# A nanobody against an Actinotalea PadR family regulator

A tyrosine stands out on this target, its ring and hydroxyl next to a helical face rich in small alanines. The protein is a PadR family transcriptional regulator from Actinotalea, possibly just one domain of it, and the binder was a 119-residue nanobody. All structures and binding effects here are model predictions, and experiments might show something different.

Target sequence: MGLADTSESLQRALLPVATLRLVAHAPQHGYALIAALRAAGFTKAQGGTLYPLLRAMEEDGLVASRWEVPATGPARKVFEATSRGLARSAADEDTIEESLRTVRRLGAPGGSTT

Starting nanobody: EVQLLESGGGLVQPGGSLRLSCAASGRLSDLFLVAWFRQAPGKERELVSEIWRDGETDYADSVKGRFTISRDNSKNTLYLQMNSLKPEDTAVYYCNAILIRRYVGYDYWGQGTLVTVSS

Folding the sequences together gives this model.
């Protein structure tokens, strides 16, 4: 039995953190967020995964949305991070760093665990 | 800035074909994502087809097997070949492009071109 591709599995697991970080970077509508995520290397970002994620983040108070009518193009729902979302984004980064440190400690050459 | 201009719309019988074109003022190859959307009277604008900078394409289920998106970077032109047209394909078709700068997507829209499939 083969394992799932680590890169793909990791991108899927990190997609919520990446999405929140992009919304914290600048307010954007969903289609623009999908494009930005793909451009950054999240090649499996798509509406079927991203829109339910954004809805869940809004329910949890991490992002807020508003309708905007631009000068050109259709009305669009724009997402932006809340204060709680900014705090969560920072906490998520800390969690990722600690997880990486844990993986690196396992089986480290010359192990100085003593 | 990117300017987009659609052409090729018109009146066509059911089962017929049309080819839409979208001329871009900037380099098409610099756009991360280009797409066709459509809006029928009284309906929301919907994605029809998209093509990413790496050449990956996707289609709405309602047009799969009938529509083909393509681009010609040498002519800075995006195309939509529409075959086996149905009355429900009647809509204004819009060209859309996304430029990515500093992790932000900036979208650009054309004025639209009307496709009418007579019943």
């Amino acid at each position: 039995m083969g394992l799932a591709d680590t890169s793909e599995s990791l991108q899927r697991a990190l997609l919520p953190v990446a999405t929140l970080r992009l919304v914290a970077h600048a307010p954007q509508h969903g289609y623009a967020l999908i494009a930005a995520l793909r451009a950054a290397g999240f090649t499996k970002a798509q509406g079927g995964t991203l829109y339910p994620l954004l809805r869940a983040m809004e329910e949890d108070g991490l992002v807020a949305s508003r309708w905007e009518v631009p000068a050109t193009g259709p009305a669009r729902k724009v997402f932006e991070a809340t204060s709680r979302g900014l705090a969560r984004s920072a906490a998520d980064e800390d969690t990722i760093e600690e997880s990486l440190r844990t993986v690196r400690r396992l089986g480290a050459p010359g192990g100085s665990t003593t | 800035e990117v300017q987009l201009l659609e052409s090729g719309g018109g009146l066509v019988q059911p089962g017929g074909s049309l080819r839409l074109s979208c001329a871009a003022s900037g380099r098409l190859s610099d756009l991360f994502l280009v797409a066709w959307f459509r809006q029928a009277p009284g309906k929301e604008r919907e994605l029809v087809s998209e093509i990413w900078r790496d050449g990956e394409t996707d289609y709405a289920d309602s047009v799969k097997g009938r529509f083909t998106i393509s681009r010609d970077n040498s002519k800075n032109t995006l195309y939509l070949q529409m075959n086996s047209l149905k009355p429900e394909d009647t809509a204004v078709y819009y060209c859309n492009a996304i430029l990515i700068r500093r992790y932000v997507g900036y979208d650009y829209w054309g004025q639209g071109t009307l496709v009418t499939v007579s019943s």

Numbering runs sequentially along each chain, not by an antibody scheme. Initially, the binder's Leu33, Phe37, Glu50 and Ile98 surrounded that tyrosine, target Tyr31. Its CDR3 loop reached target His25, Gln28 and His29, while CDR2 met target Arg38. Each step made substitutions in the incumbent, the best nanobody up to that point.

## Step 1: Tyr103→Phe + Asp107→Asn

The predicted affinity of the Tyr103→Phe + Asp107→Asn variant came out far behind the incumbent's. In CDR3, Tyr103 had rested against target Leu22, while Asp107 hydrogen-bonded to target His29 and formed a salt bridge with Arg76. The variant had no reliable docked position. Losing the charge is a plausible cause, but the missing hydroxyl could also have mattered.

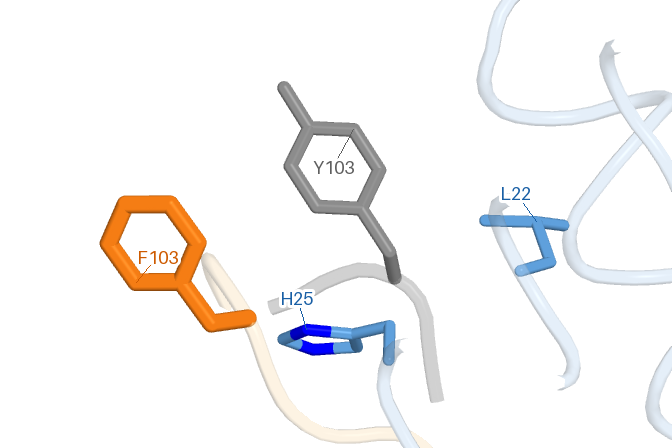
Tyr103→Phe overlaid on the earlier pose near target Leu22 and His25, with the old side chain gray, the new one orange and target residues blue. Dashes in these pictures mark polar contacts in a single prediction; some don't hold up in repeat predictions, and the text doesn't count them.

## Step 2: Trp52→Leu

With Trp52→Leu, the binder was predicted to grip the target far worse. The CDR2 tryptophan had covered target Ile34, Ala35 and Arg38, whereas leucine found no lasting contact. Some contacts appeared elsewhere, but others vanished, including binder Glu56's salt bridge to Arg38. Leucine was probably too small to span this patch.

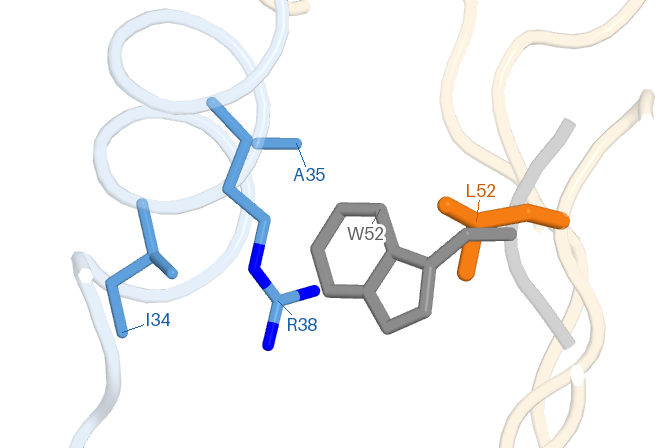
Trp52→Leu beside target Ile34, Ala35 and Arg38.

## Step 3: Phe32→Gln

The Phe32→Gln variant was expected to bind more avidly, and it became the incumbent. In CDR1, phenylalanine had lain against target Ala35, Arg38 and Ala39, and glutamine kept the two alanines. No new contact explained the gain, though a slim, flexible side chain may suit this spot better than a ring.

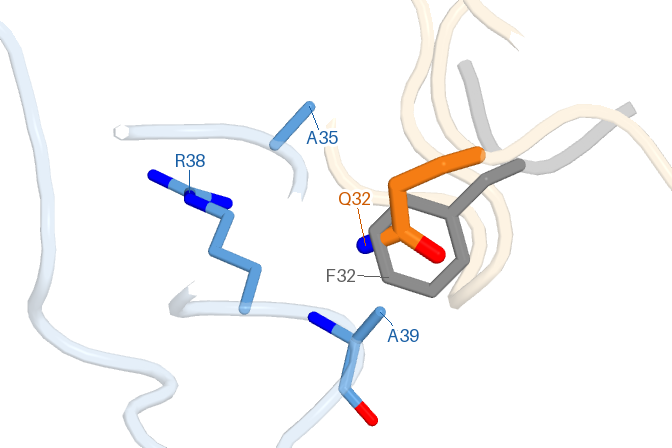
Phe32→Gln beside target Ala35, Arg38 and Ala39.

## Step 4: Trp52→Ile

Modelled affinity fell far behind the incumbent's with Trp52→Ile. Where tryptophan had bridged target Ile34, Ala35 and Arg38, isoleucine left the complex without a dependable pose. As with leucine, hydrophobic character alone seemed unable to replace the broad, flat indole.

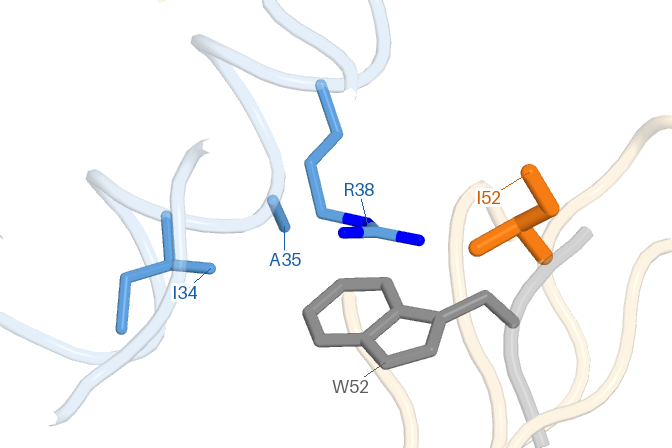
Trp52→Ile beside target Ile34, Ala35 and Arg38.

## Step 5: Gln32→Tyr

Gln32→Tyr gave a much weaker predicted grip. Tyrosine gave up glutamine's contact with target Ala35, leaned on Arg38 and Ala39, and hydrogen-bonded to the Ala39 backbone. An added hydrogen bond need not help, since it must pay for displacing water. This result also fitted the idea that rings sit awkwardly here.

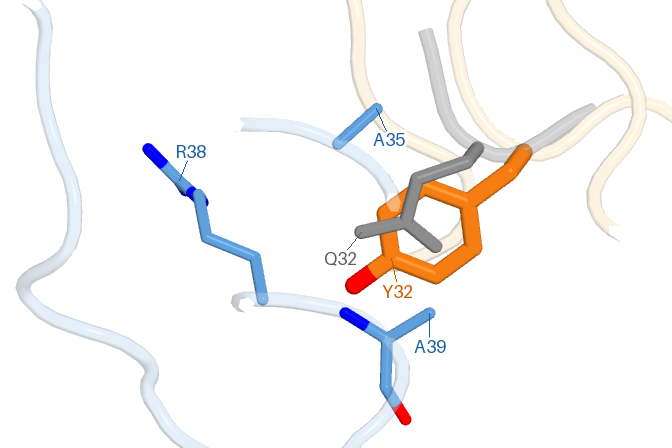
Gln32→Tyr beside target Ala35, Arg38 and Ala39.

## Step 6: Ile100→Val

The Ile100→Val variant was likely, by the prediction, to bind more avidly, and it was carried forward. Both CDR3 side chains touched target Ala35, Ala36 and Ala39, although binder Phe37 now lost touch with target Tyr31. Alanines make a flat surface, so valine perhaps covered it just as well with less crowding.

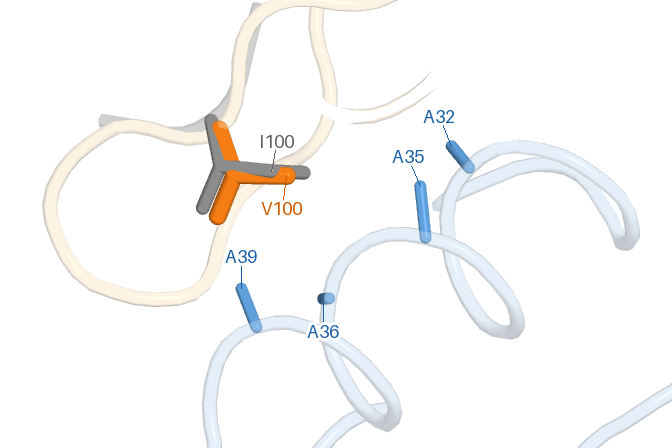
Ile100→Val beside target Ala32, Ala35, Ala36 and Ala39.

## Step 7: Val104→Ser

The computed affinity of Val104→Ser trailed the incumbent's by a wide margin. This CDR3 valine had pressed against target Gln28, while serine only grazed His25, Ala26 and Gln28. Binder Gln32 also lost a contact with target Arg38 that the incumbent had by then acquired. Even among polar neighbours, position 104 apparently needed nonpolar bulk.

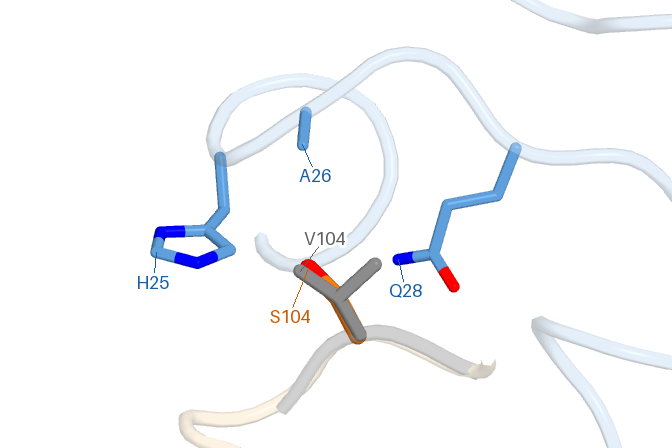
Val104→Ser beside target His25, Ala26 and Gln28.

## Step 8: Val104→Ile

With Val104→Ile, the modelled grip was about the same, so valine stayed. Isoleucine kept the contact with target Gln28 and extended it to His25 and Ala26. Valine seemingly supplied enough branched hydrocarbon already, and touching more residues brought no evident benefit.

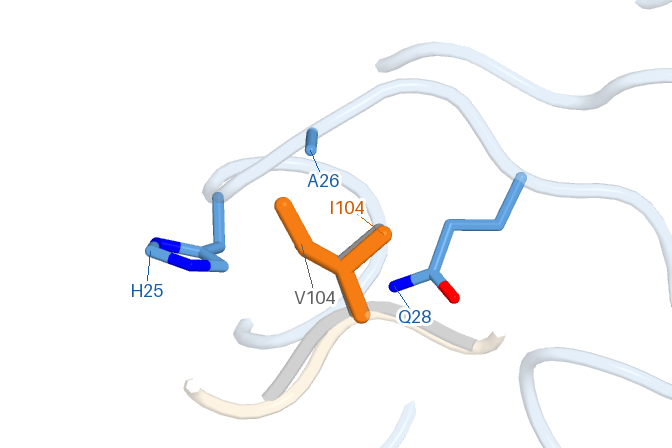
Val104→Ile beside target His25, Ala26 and Gln28.

## Step 9: Leu33→Val + Asp107→Glu

The Leu33→Val + Asp107→Glu variant was expected to bind more tightly, and both substitutions entered the incumbent. Valine in CDR1 still met target Tyr31, and binder Phe37 regained that ring. Glutamate preserved aspartate's hydrogen bond to target His29 and salt bridge to Arg76. A better fit around the tyrosine or a longer reach for the acid could explain the gain, but neither was tested alone.

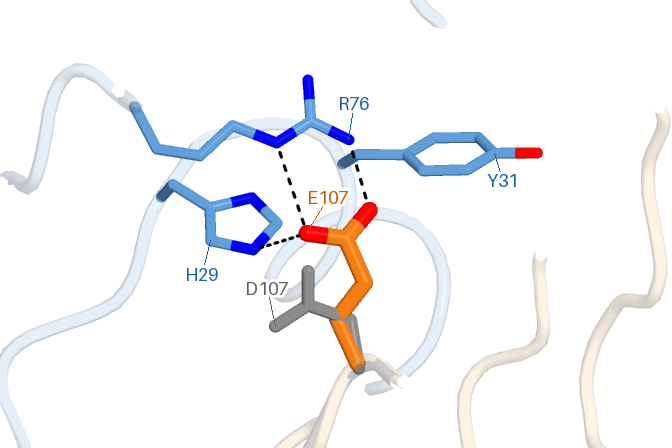
Asp107→Glu beside target His29, Tyr31 and Arg76.

## Step 10: Arg102→Trp

The predicted affinity of Arg102→Trp came out even with the incumbent's, and arginine was retained. Both CDR3 residues hydrogen-bonded to target His25 through the backbone. A main-chain bond can survive a drastic side-chain swap, which probably explains the tolerance.

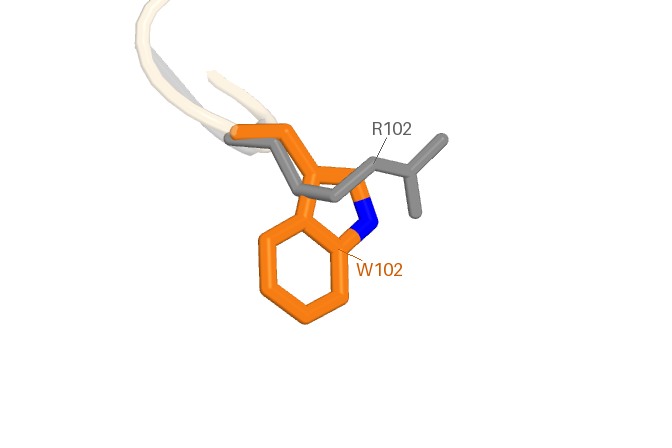
Arg102→Trp, with no target residue near enough to be drawn.

## Step 11: Asn96→Gln + Ile98→Ser

With Asn96→Gln + Ile98→Ser, the computed grip was far worse. At the base of CDR3, Gln96 settled against target Tyr31, which asparagine had only brushed. Ser98 traded isoleucine's contacts with target Tyr31 and Ala35 for Ala32. Binder Val33 and Trp52 also left the tyrosine, while a few contacts formed elsewhere. Its hydrophobic surround was probably disrupted, though either substitution could have been responsible.

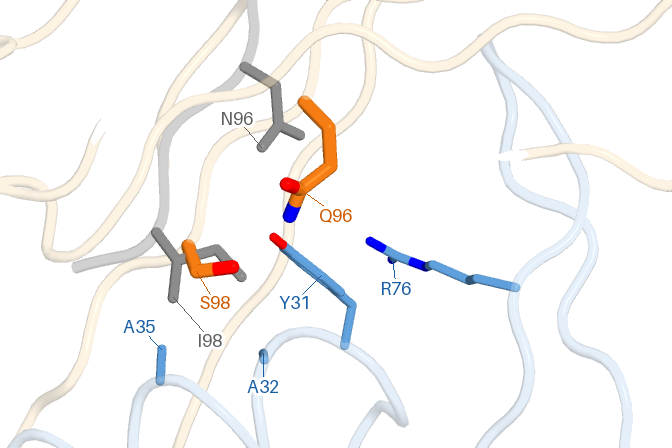
Asn96→Gln + Ile98→Ser beside target Tyr31, Ala32, Ala35 and Arg76.

## Step 12: Tyr103→Asp + Gly105→Ile

The Tyr103→Asp + Gly105→Ile variant was predicted to bind far less avidly. Asp103 made no stable contact where tyrosine had touched target Leu22. Ile105 lay against target Gln28, Ala32 and Ala36, but the backbone hydrogen bonds from binder positions 102, 103 and 105 all disappeared. Charge beside a leucine, or bulk replacing glycine, may have dislodged the loop.

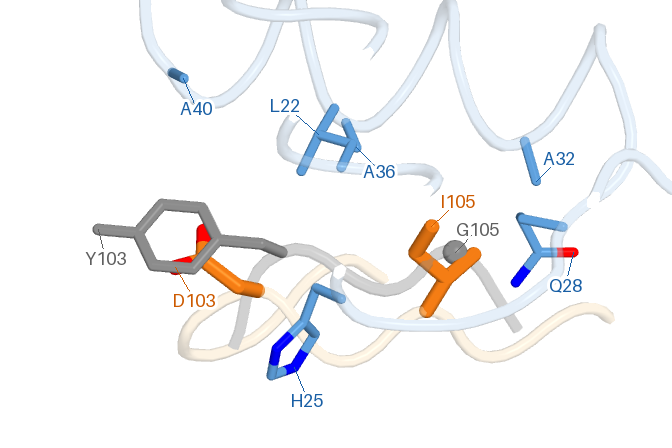
Tyr103→Asp + Gly105→Ile beside target Leu22, His25, Gln28, Ala32, Ala36 and Ala40.

## Step 13: Gly105→Thr + Glu107→Arg

Expected affinity for Gly105→Thr + Glu107→Arg lagged far behind the incumbent's. Gly105 had bonded to target Gln28 and Glu107 to His29 and Arg76, but the variant could not be placed with confidence. Threonine may have crowded the loop, and arginine put a positive charge opposite target Arg76. Their effects could not be separated.

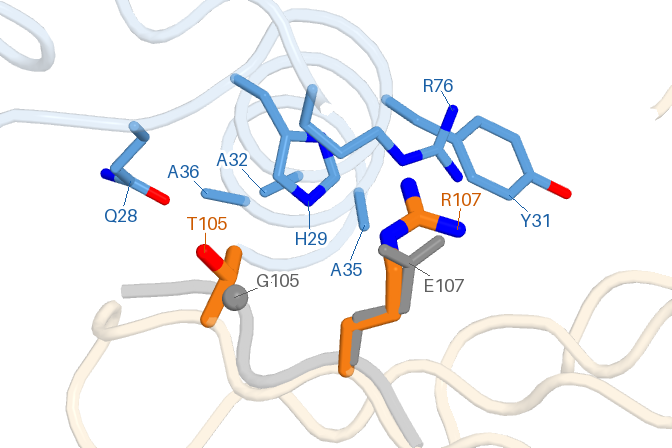
Gly105→Thr + Glu107→Arg overlaid on the earlier pose near target Gln28, His29, Tyr31, Ala32, Ala35, Ala36 and Arg76.

## Step 14: Gly105→Tyr

With Gly105→Tyr, the binder was modelled as holding the target much less firmly. Tyrosine reached target Ala32 but lost glycine's backbone bond to Gln28. Binder Arg102 and Tyr103 lost their backbone bonds too, and Tyr103 shifted from target Leu22 to Ala40. This single substitution suggested that glycine, having no side chain, let the loop lie close to the target.

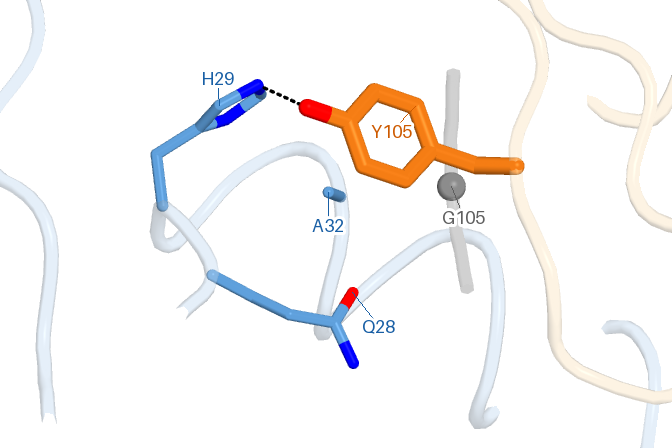
Gly105→Tyr beside target Gln28, His29 and Ala32.

## Step 15: Val33→Ser + Tyr103→Ile

The Val33→Ser + Tyr103→Ile variant was expected to bind less avidly than the incumbent. Unlike valine, Ser33 scarcely reached target Tyr31. Ile103 kept tyrosine's contacts with target Leu22 and Gln28 and added His25, yet binder Arg102 lost its bond to His25 and Val104 left Gln28. Thinner packing on Tyr31, a shifted loop, or both could have been the cause.

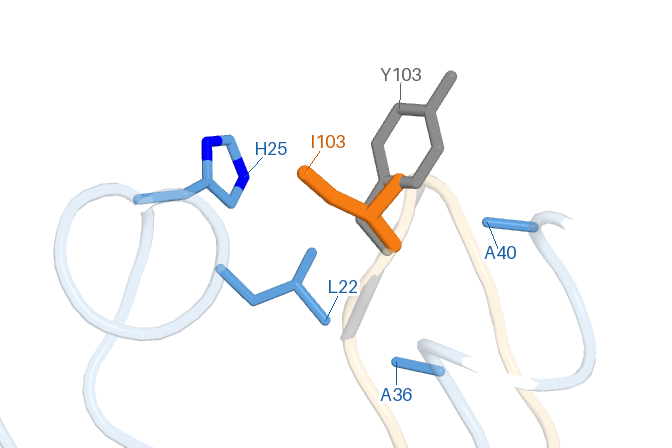
Tyr103→Ile beside target Leu22, His25, Ala36 and Ala40.

## Step 16: Trp52→Met

The predicted affinity of Trp52→Met came out behind the incumbent's. Tryptophan by now touched target Tyr31, Ile34, Ala35 and Arg38, of which methionine kept only Arg38. Binder Val33 also moved from target Tyr31 to Ala35. Like leucine and isoleucine, methionine apparently could not match the indole's coverage.

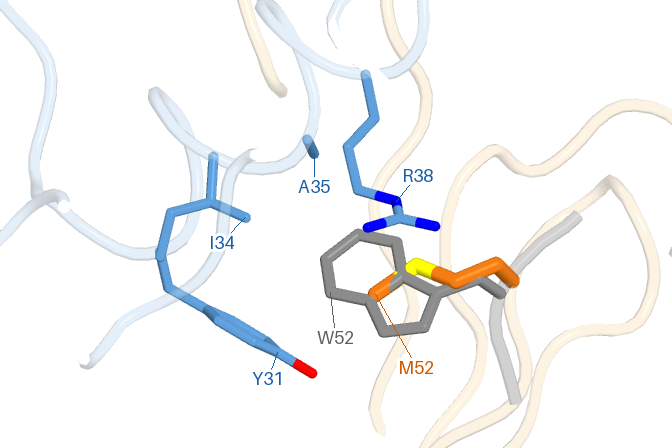
Trp52→Met beside target Tyr31, Ile34, Ala35 and Arg38.

## Step 17: Asn96→Arg

Asn96→Arg weakened the computed grip. Asparagine had only skimmed target Tyr31 and Arg76. Arginine packed against the tyrosine, but binder Val33 and Phe37 lost it, and Glu107 lost its bond to target His29. As glutamine may have done earlier, a longer side chain here seemed to displace established partners.

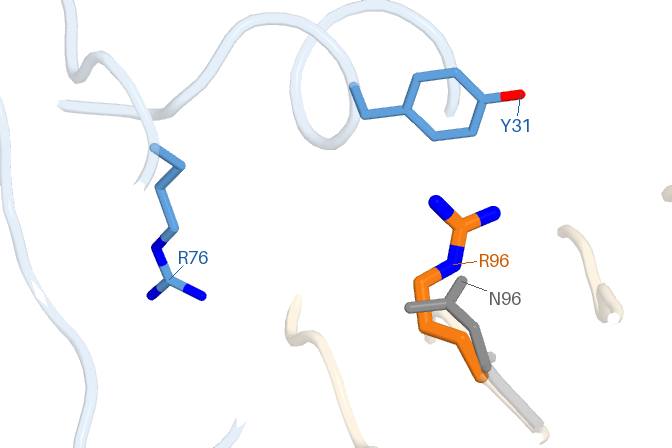
Asn96→Arg beside target Tyr31 and Arg76.

## Step 18: Gln32→Tyr + Val100→Phe

The Gln32→Tyr + Val100→Phe variant was predicted to bind far less avidly. Gln32 and Val100 had shared target Ala35 and Ala39, and with two rings in their place no trustworthy pose emerged. Crowding on the flat helix was plausible, but Tyr32 alone had already fared badly, leaving phenylalanine's share uncertain.

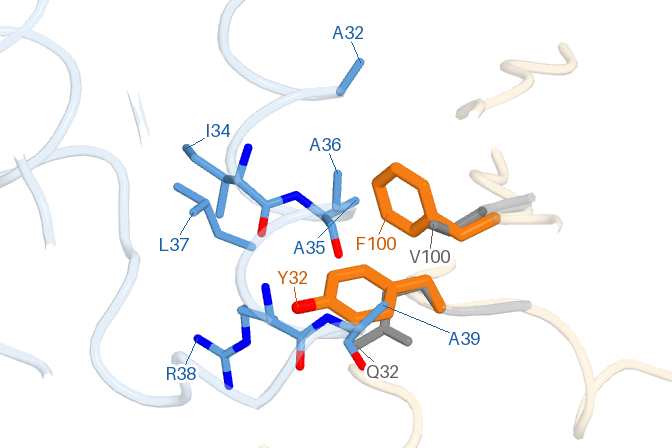
Gln32→Tyr + Val100→Phe overlaid on the earlier pose near target Ala32, Ile34, Ala35, Ala36, Leu37, Arg38 and Ala39.

## The resulting design

The best design overall came from step 9 and carried Phe32→Gln + Leu33→Val + Ile100→Val + Asp107→Glu. Its interface was confidently modelled, and its predicted binding was far better than the starting nanobody's.

Final nanobody: EVQLLESGGGLVQPGGSLRLSCAASGRLSDLQVVAWFRQAPGKERELVSEIWRDGETDYADSVKGRFTISRDNSKNTLYLQMNSLKPEDTAVYYCNAILVRRYVGYEYWGQGTLVTVSS

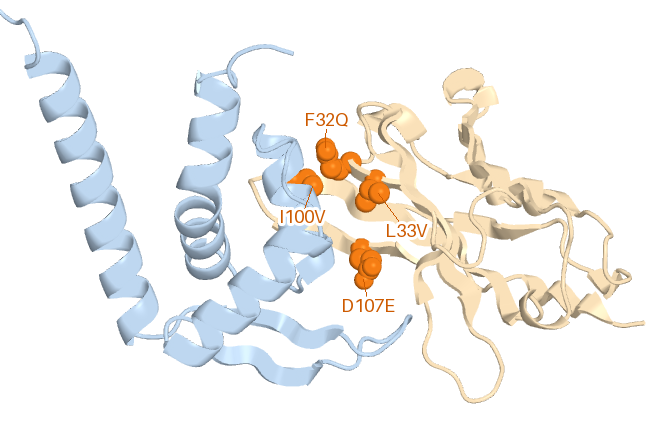
The whole final complex, with the target pale blue, the binder pale orange and side chains that differ from the start as orange spheres.

## What this target wants from a binder

The predictions favored a hydrophobic surround for target Tyr31, supplied by binder Val33, Phe37, Trp52 and Ile98, with Glu50 adding a hydrogen bond. Tryptophan at 52 outperformed every replacement tried. Over target Ala35 and Ala39, modest side chains did best: glutamine at 32 and valine at 100.

The favored design met the target's arginines with acids, Asp54 and Glu56 for Arg38 and Glu107 for Arg76, while framework Arg45 and Trp109 rested on target Pro74. Its CDR3 backbone bonded to target His25 and Gln28, with glycine at 105 and valine at 104, where isoleucine served about equally. Position 102 accepted arginine or tryptophan. Binder Tyr103 covered target Leu22, though it was never changed alone.

The predictions argued against rings at binder position 32, aliphatic replacements at 52, arginine at 96, serine at 104 and bulk at 105. On the weaker evidence of paired substitutions, they also discouraged serine at 33 or 98, a ring at 100 and loss of the negative charge at 107.